An arginine with two binder tyrosines resting against it marked the site on this bacterial DNA-deoxyinosine glycosylase, a surface of helices and loops spanned by a 73-residue minibinder. All structures and binding effects described here were predicted by computation, and none was measured.

Target: MPERLNSFPPILPRNPRVLILGSMPGEESLRRRQYYAHPRNAFWPLMAALLGEPLPAEYEARKEMLLRHSIALWDVVGTCFRKGSLDQNIQDEELNDFPSLFDSCPGISHVFCNGTRAYTLFKGKFHPPRSIELIRLPSTSPAHAVPFERKLAAWGQIRTALNYP

Starting binder: SAKDMDADDIKDMGEALFDEVIDKYTDKDKLDADQYNKLYRKSMKAYVELIDEEGAAEKAKAKAREILEEVLQ

Computed backbone of the complex, before any changes:
């Protein structure tokens, strides 16, 4: 039986200014139904650091941290079929509905892609309206060998997009 | 070791290797989505087949470079 994988609904503040996109949840994230659940992924530590907050221990508090700062979180791929854990294919008709998101969230000024795959898939399919800036960020994966402080410097562009000092 | 890597570890490591190849040998803005998907699928399959071999990372990068050249033709 082919296994259909579904990414998560967006974490969506009332008036988002920034949208952060990954490509598709990894296996640990799918198992726990939590964004960036793998313990070695730097996403949550980076977000806490760049927002100037202590890293919350609980997932719900992590989500609330993003909401307080007008940050939306989603993935580019909406659904795919699993042929094995490493043979995922991404098809354009299976991508999430970004035109509808941008229409309903007119305050979004920046889209930040977590890694090359998210960036390439998004850029190849969508043209954001309203001069929305599209920025590729270094992946939060632990396999991406860039030191944490270098990732933090690049991810710090989110502070500028939020008009933080 | 490769025996201690879960599926997320393998995916993440493969993607990091492929990004290194793309960065070194082409402009990542030159790949459209179909080209990137072809590179990704073929390179990941090759990496998984090599994962238990000595020098797997370097062999996987060499394969990814070959596939990148093929995709860009």
């Amino acid at each position: 039986m082919p296994e259909r994988l579904n990414s998560f609904p967006p974490i969506l503040p009332r008036n988002p200014r920034v949208l952060i996109l990954g490509s598709m949840p990894g296996e640990e994230s799918l198992r726990r139904r939590q964004y960036y659940a793998h313990p070695r992924n730097a996403f949550w530590p980076l977000m806490a650091a760049l927002l100037g907050e202590p890293l919350p221990a609980e997932y719900e508090a992590r989500k609330e941290m993003l909401l307080r700062h007008s940050i939306a979180l989603w993935d580019v791929v909406g659904t795919c079929f699993r042929k094995g854990s490493l043979d995922q294919n991404i098809q354009d008709e299976e991508l999430n509905d970004f035109p509808s998101l941008f229409d309903s969230c007119p305050g979004i000024s920046h889209v930040f892609c977590n890694g090359t795959r998210a960036y390439t898939l998004f850029k190849g399919k969508f043209h954001p309206p309203r001069s929305i800036e599209l920025i590729r960020l270094p992946s939060t994966s632990p396999a991406h060998a860039v030191p944490f402080e270098r990732k933090l410097a690049a991810w710090g562009q989110i502070r500028t997009a939020l008009n933080y000092p | 070791s490769a025996k201690d890597m879960d599926a997320d570890d393998i995916k993440d490591m493969g993607e990091a290797l492929f990004d290194e190849v793309i960065d070194k040998y082409t402009d990542k803005d030159k790949l459209d989505a179909d080209q990137y998907n072809k590179l990704y699928r073929k390179s990941m399959k090759a990496y998984v087949e090599l994962i238990d071999e000595e020098g797997a990372a370097e062999k996987a990068k060499a394969k990814a470079r070959e596939i990148l050249e093929e995709v860009l033709q």

Mutations were always in the binder, and the residues they touched were the target's. The first step changed Lys28 to Val, in a loop where the lysine lay against the like-charged Arg136. With this mutation included, the binder was predicted to far outbind the starting design. Valine packed against both Tyr119 and Arg136, probably relieving repulsion while adding nonpolar contact, and it was carried forward.

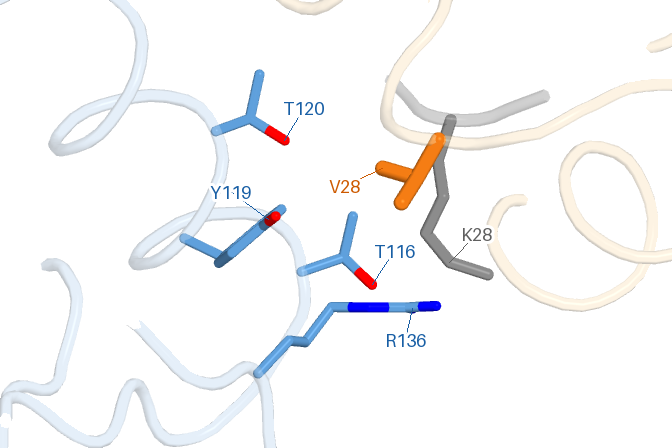
Lys28 to Val near Tyr119 and Arg136, with the old side chain gray, the new one orange and target residues blue. In every panel, a dashed line is a polar contact in that particular model; some don't hold up in repeat predictions, and the text doesn't count them.

The second step combined Asn37 to Ser with Val48 to Glu. The asparagine had grazed Glu93, Arg117 and Leu121, while the valine rested on Leu86. When introduced, the pair had no appreciable effect on modelled binding and was set aside. Serine met Ile90 and glutamate still reached Leu86, suggesting that this contact did not require valine.

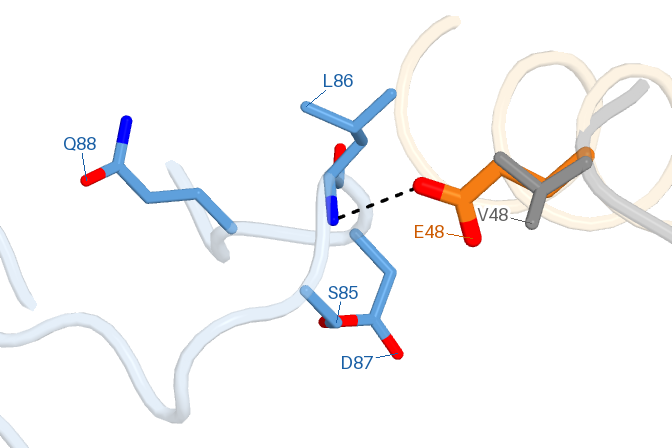
Val48 to Glu beside target Leu86.

Next, Val28 to Tyr replaced the side chain lying against Tyr119 and Arg136. Relative to the best design so far, the variant was predicted to bind worse. Tyrosine touched Thr116 instead of Tyr119, and binder Asp23 lost its salt bridge to Arg136. The ring was perhaps too bulky here, and valine stayed.

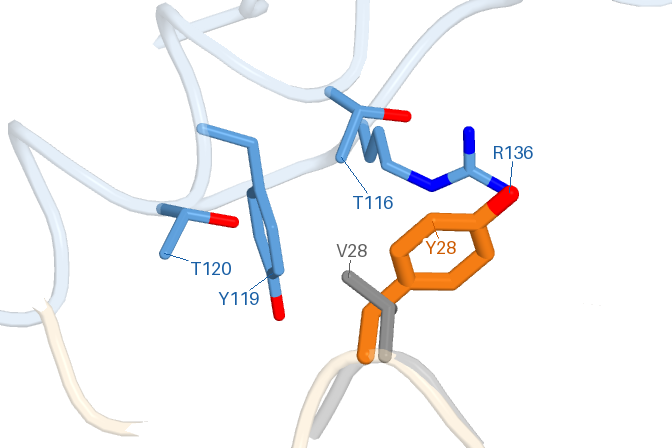
Val28 to Tyr among target Thr116, Tyr119 and Arg136.

Ala7 to Gln and Lys45 to Arg altered two marginal contacts, the alanine's with Glu27, Ser85 and Leu86 and the lysine's with Gln88. With both included, the binder was expected to track the best design so far closely. Glutamine settled against Ser85 and Leu86, apparently to little benefit, while arginine remained peripheral. Neither was kept.

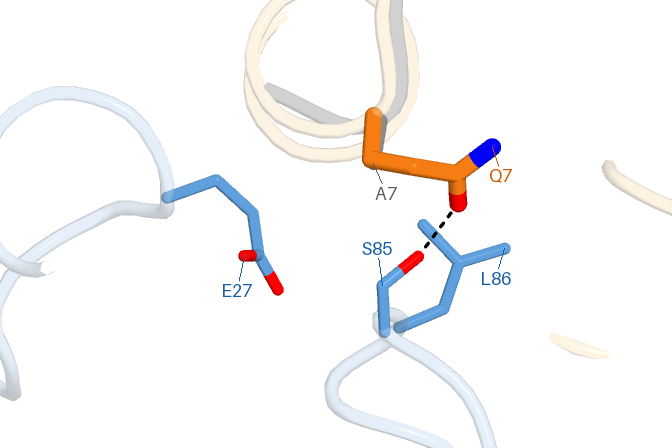
Ala7 to Gln near target Glu27, Ser85 and Leu86.

Ala7 to Pro changed the same lightly engaged alanine, together with Lys11 to Arg, where the lysine had leaned on Asp87. Introducing them improved predicted binding, and both were retained. Proline packed against Glu27, while arginine hydrogen-bonded to Ser23 and the backbone of Met24 and Pro25, despite the nearby positive charge of Arg117. Proline often suits the start of a helix, and arginine can donate several hydrogen bonds, so either could have contributed.

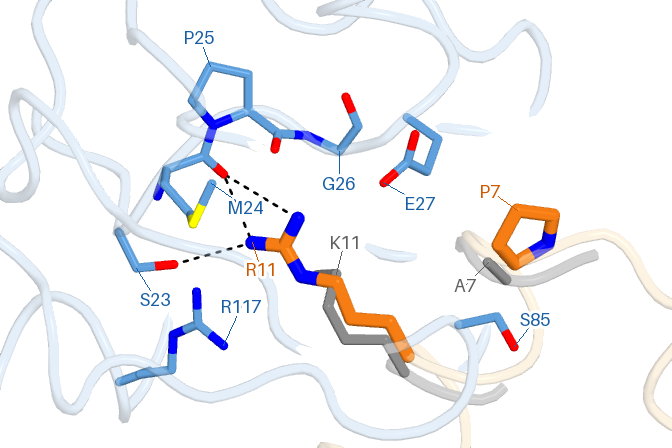
Lys11 to Arg and Ala7 to Pro along target Ser23 through Glu27.

Met44 to Arg replaced a residue that only brushed Gln88. Against the best design so far, it was computed to bind worse and was dropped. The arginine scarcely reached Gln88 and Ile90, yet binder Arg11 lost its hydrogen bonds, an effect the local contacts did not explain.

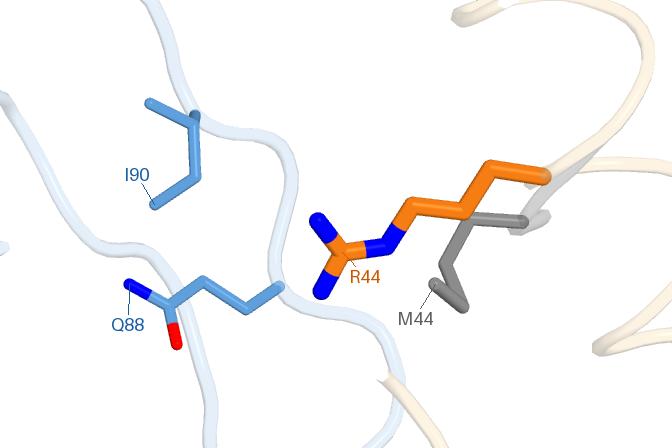
Met44 to Arg near target Gln88 and Ile90.

Asp9 to Glu and Arg11 to Lys each preserved charge. The aspartate had formed a salt bridge with Arg40, and the arginine had held Ser23, Met24 and Pro25. Carrying both, the binder was predicted to underperform the best design so far. Glutamate barely met Arg40, and lysine returned to Asp87. Side-chain geometry seemed to matter beyond charge at one or both positions, and neither mutation was kept.

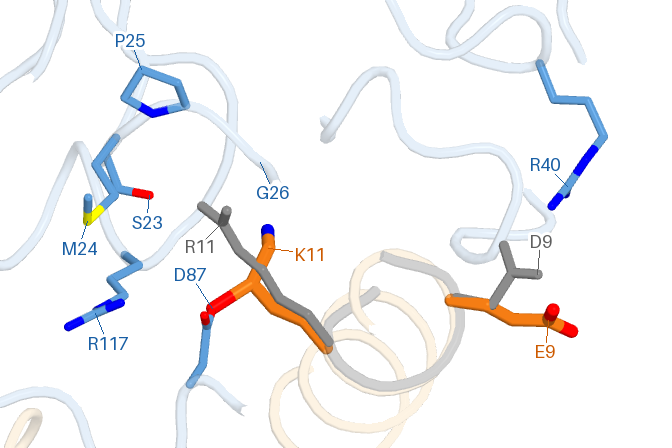
Arg11 to Lys and Asp9 to Glu with target Ser23, Arg40 and Asp87.

Arg11 to His exchanged that same hydrogen-bonding arginine, while Tyr40 to Gln replaced a ring lying on Arg117. Together they severely impaired modelled binding and were discarded. Histidine merely skimmed Gln88, and glutamine found no steady partner, so the loss plausibly reflected weakened contacts on both binder helices.

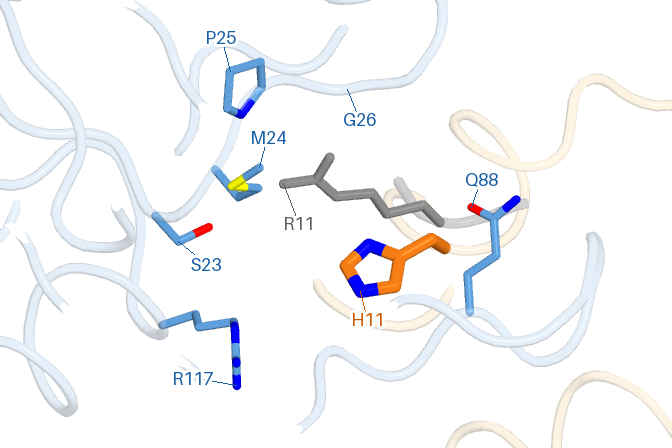
Arg11 to His near target Ser23, Pro25 and Gln88.

The following step paired Asn37 to Tyr with Arg41 to His. The asparagine by then hydrogen-bonded to Glu93, and the arginine grazed Gln91. Relative to the best design so far, predicted binding was far worse, and the pair was rejected. Neither ring made more than glancing contact, and binder Pro7 and Arg11 lost contacts, hinting at a disturbance across the interface.

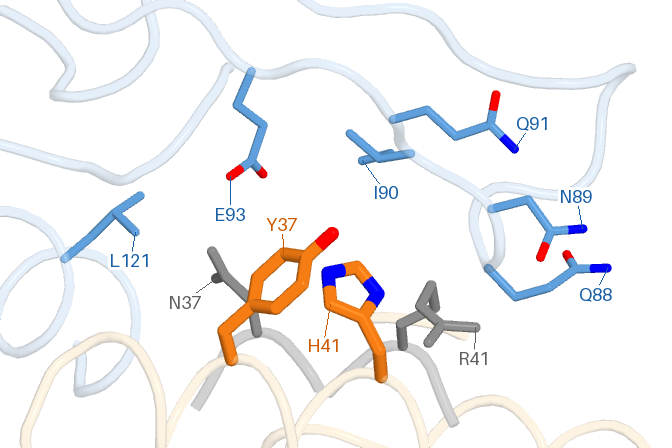
Arg41 to His and Asn37 to Tyr near target Gln91 and Glu93.

Asp19 to Thr replaced a hydrogen-bond partner of Thr116 and His144, while Arg41 to Ser shortened the side chain near Gln91. With these included, the binder was expected to fall behind the best design so far. Threonine held Thr116 but not His144, serine had no stable contact, and binder Asp6 and Asp8 parted from His38. Any of these losses might have been responsible, and both mutations were dropped.

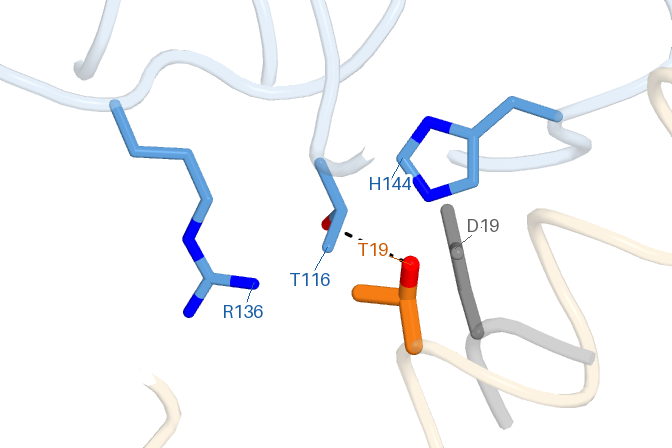
Asp19 to Thr with target Thr116 and His144.

Asp6 to Leu and Asp12 to Glu changed residues hydrogen-bonded to His38 and Ser141, respectively. Their introduction greatly impaired computed binding, and neither was retained. Glutamate kept Ser141, but leucine found no partner, the binder shifted, and its Asp9 lost the bridge to Arg40. Either the missing polar group or the longer acid could have displaced it.

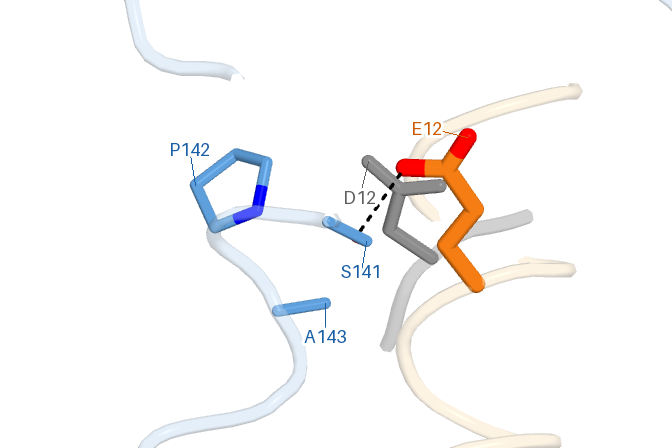
Asp12 to Glu beside target Ser141, Pro142 and Ala143.

Ala16 to Met enlarged a residue nestled against Ala143 and His144. Compared with the best design so far, it was predicted to bind worse, so alanine remained. Methionine touched only Ala143, and binder Arg11 lost its hydrogen bonds, possibly because the helix sat differently.

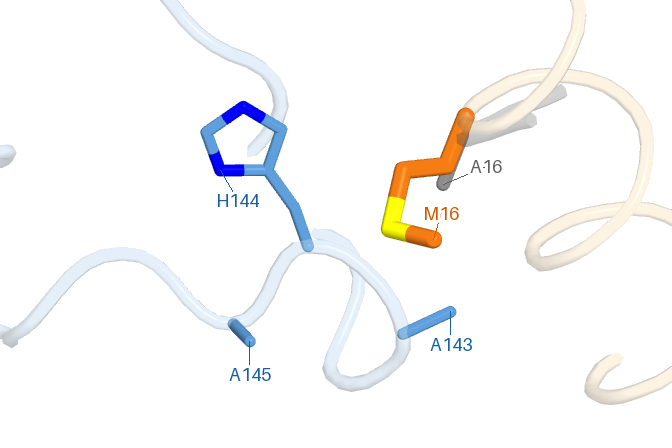
Ala16 to Met beside target Ala143 and His144.

Phe18 to Leu came with Asn37 to Leu. The phenylalanine had no lasting target contact, whereas the asparagine bonded to Glu93. With both leucines present, the binder was predicted to outbind the best design so far, and both were carried forward. Leu37 packed against target Leu121, while Leu18 stayed clear of the target. The hydrophobic pairing offered a likely reason, although an effect of Leu18 within the binder could not be excluded.

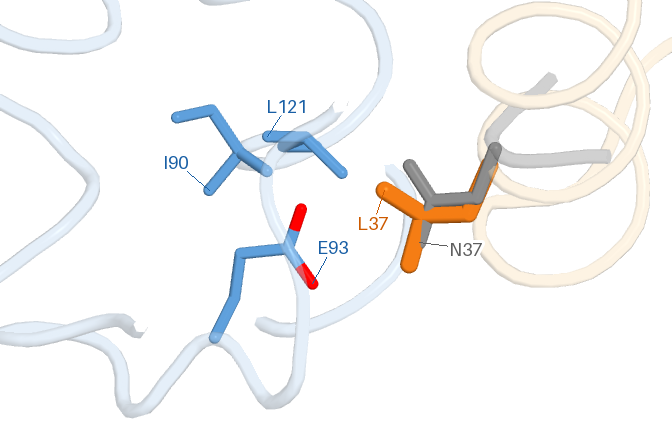
Asn37 to Leu among target Ile90, Glu93 and Leu121.

Asp8 to Asn was then combined with Arg41 to Ser. The aspartate had fitted against Gly26, Glu27 and His38 and hydrogen-bonded to the backbone of Glu27 and Glu28; the arginine now formed a salt bridge with Glu93. Introducing the pair sharply impaired predicted binding, and it was discarded. Asparagine retained only packing against Glu27, and serine disengaged. A carboxylate accepts hydrogen bonds from backbone amides especially well, which may explain part of the loss.

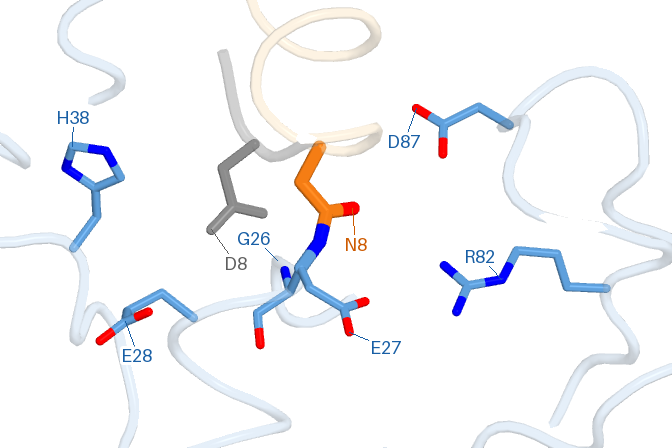
Asp8 to Asn near target Glu27, Glu28 and His38.

Asp8 to Asn was also tried with Ile22 to Tyr, where the isoleucine had lightly touched Thr116. Relative to the best design so far, this variant was computed to bind far worse and was not kept. The binder shifted, asparagine lost steady contact, tyrosine only grazed Arg136, and the salt bridges to target Arg40 broke. The shared mutation implicated position 8, though it was never changed alone.

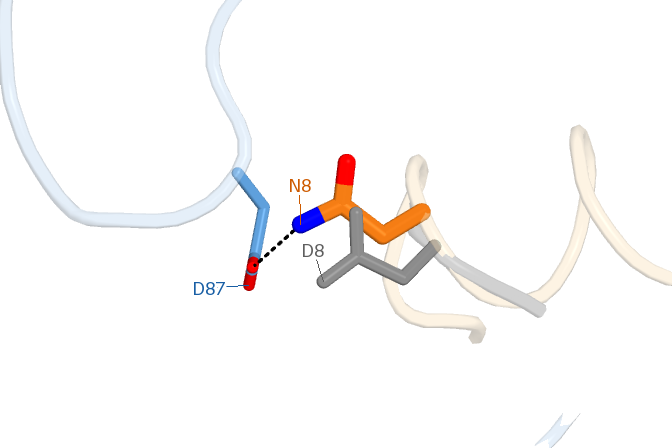
Asp8 to Asn near target Asp87, with the old binder laid onto the new pose.

Ala16 to Glu placed an acid where alanine rested on Ala143. With it included, the binder was expected to match the best design so far, and alanine was retained. Glutamate packed against Ala143 and His144 and hydrogen-bonded to the histidine, perhaps offsetting a cost of extra bulk as methionine could not.

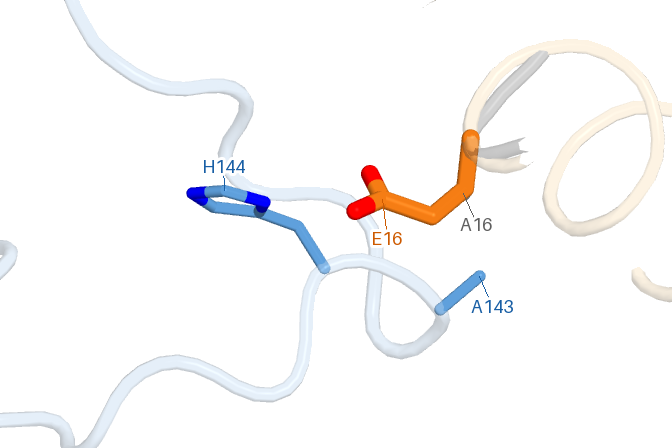
Ala16 to Glu beside target Ala143 and His144.

The best design overall carried Pro7, Arg11, Leu18, Val28 and Leu37, and was predicted to bind far better than the starting binder.

Final binder: SAKDMDPDDIRDMGEALLDEVIDKYTDVDKLDADQYLKLYRKSMKAYVELIDEEGAAEKAKAKAREILEEVLQ

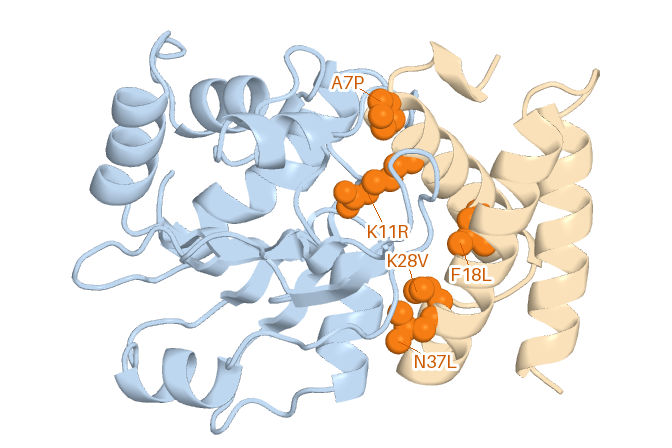
The final complex, with the target pale blue, the binder pale orange and side chains that differ from the start as orange spheres.

The predictions favored a binder with a polar cluster around the start of its first helix: Asp6 and Asp9 facing target His38 and Arg40, Asp8 on the backbone of Glu27 and Glu28, and Asp12 at Ser141. Binder Arg11, introduced with Pro7, added hydrogen bonds to the target's Ser23 loop. Elsewhere they favored nonpolar packing, with a compact Val28 against target Tyr119 and Arg136, Leu37 (introduced with Leu18) against Leu121, and Tyr36 and Tyr40 over Arg117.

They disfavored lysine or tyrosine at binder position 28, methionine at 16 and arginine at 44, along with combinations that lengthened or neutralized the clustered aspartates, replaced Arg11 or Arg41, or removed the ring of Tyr40.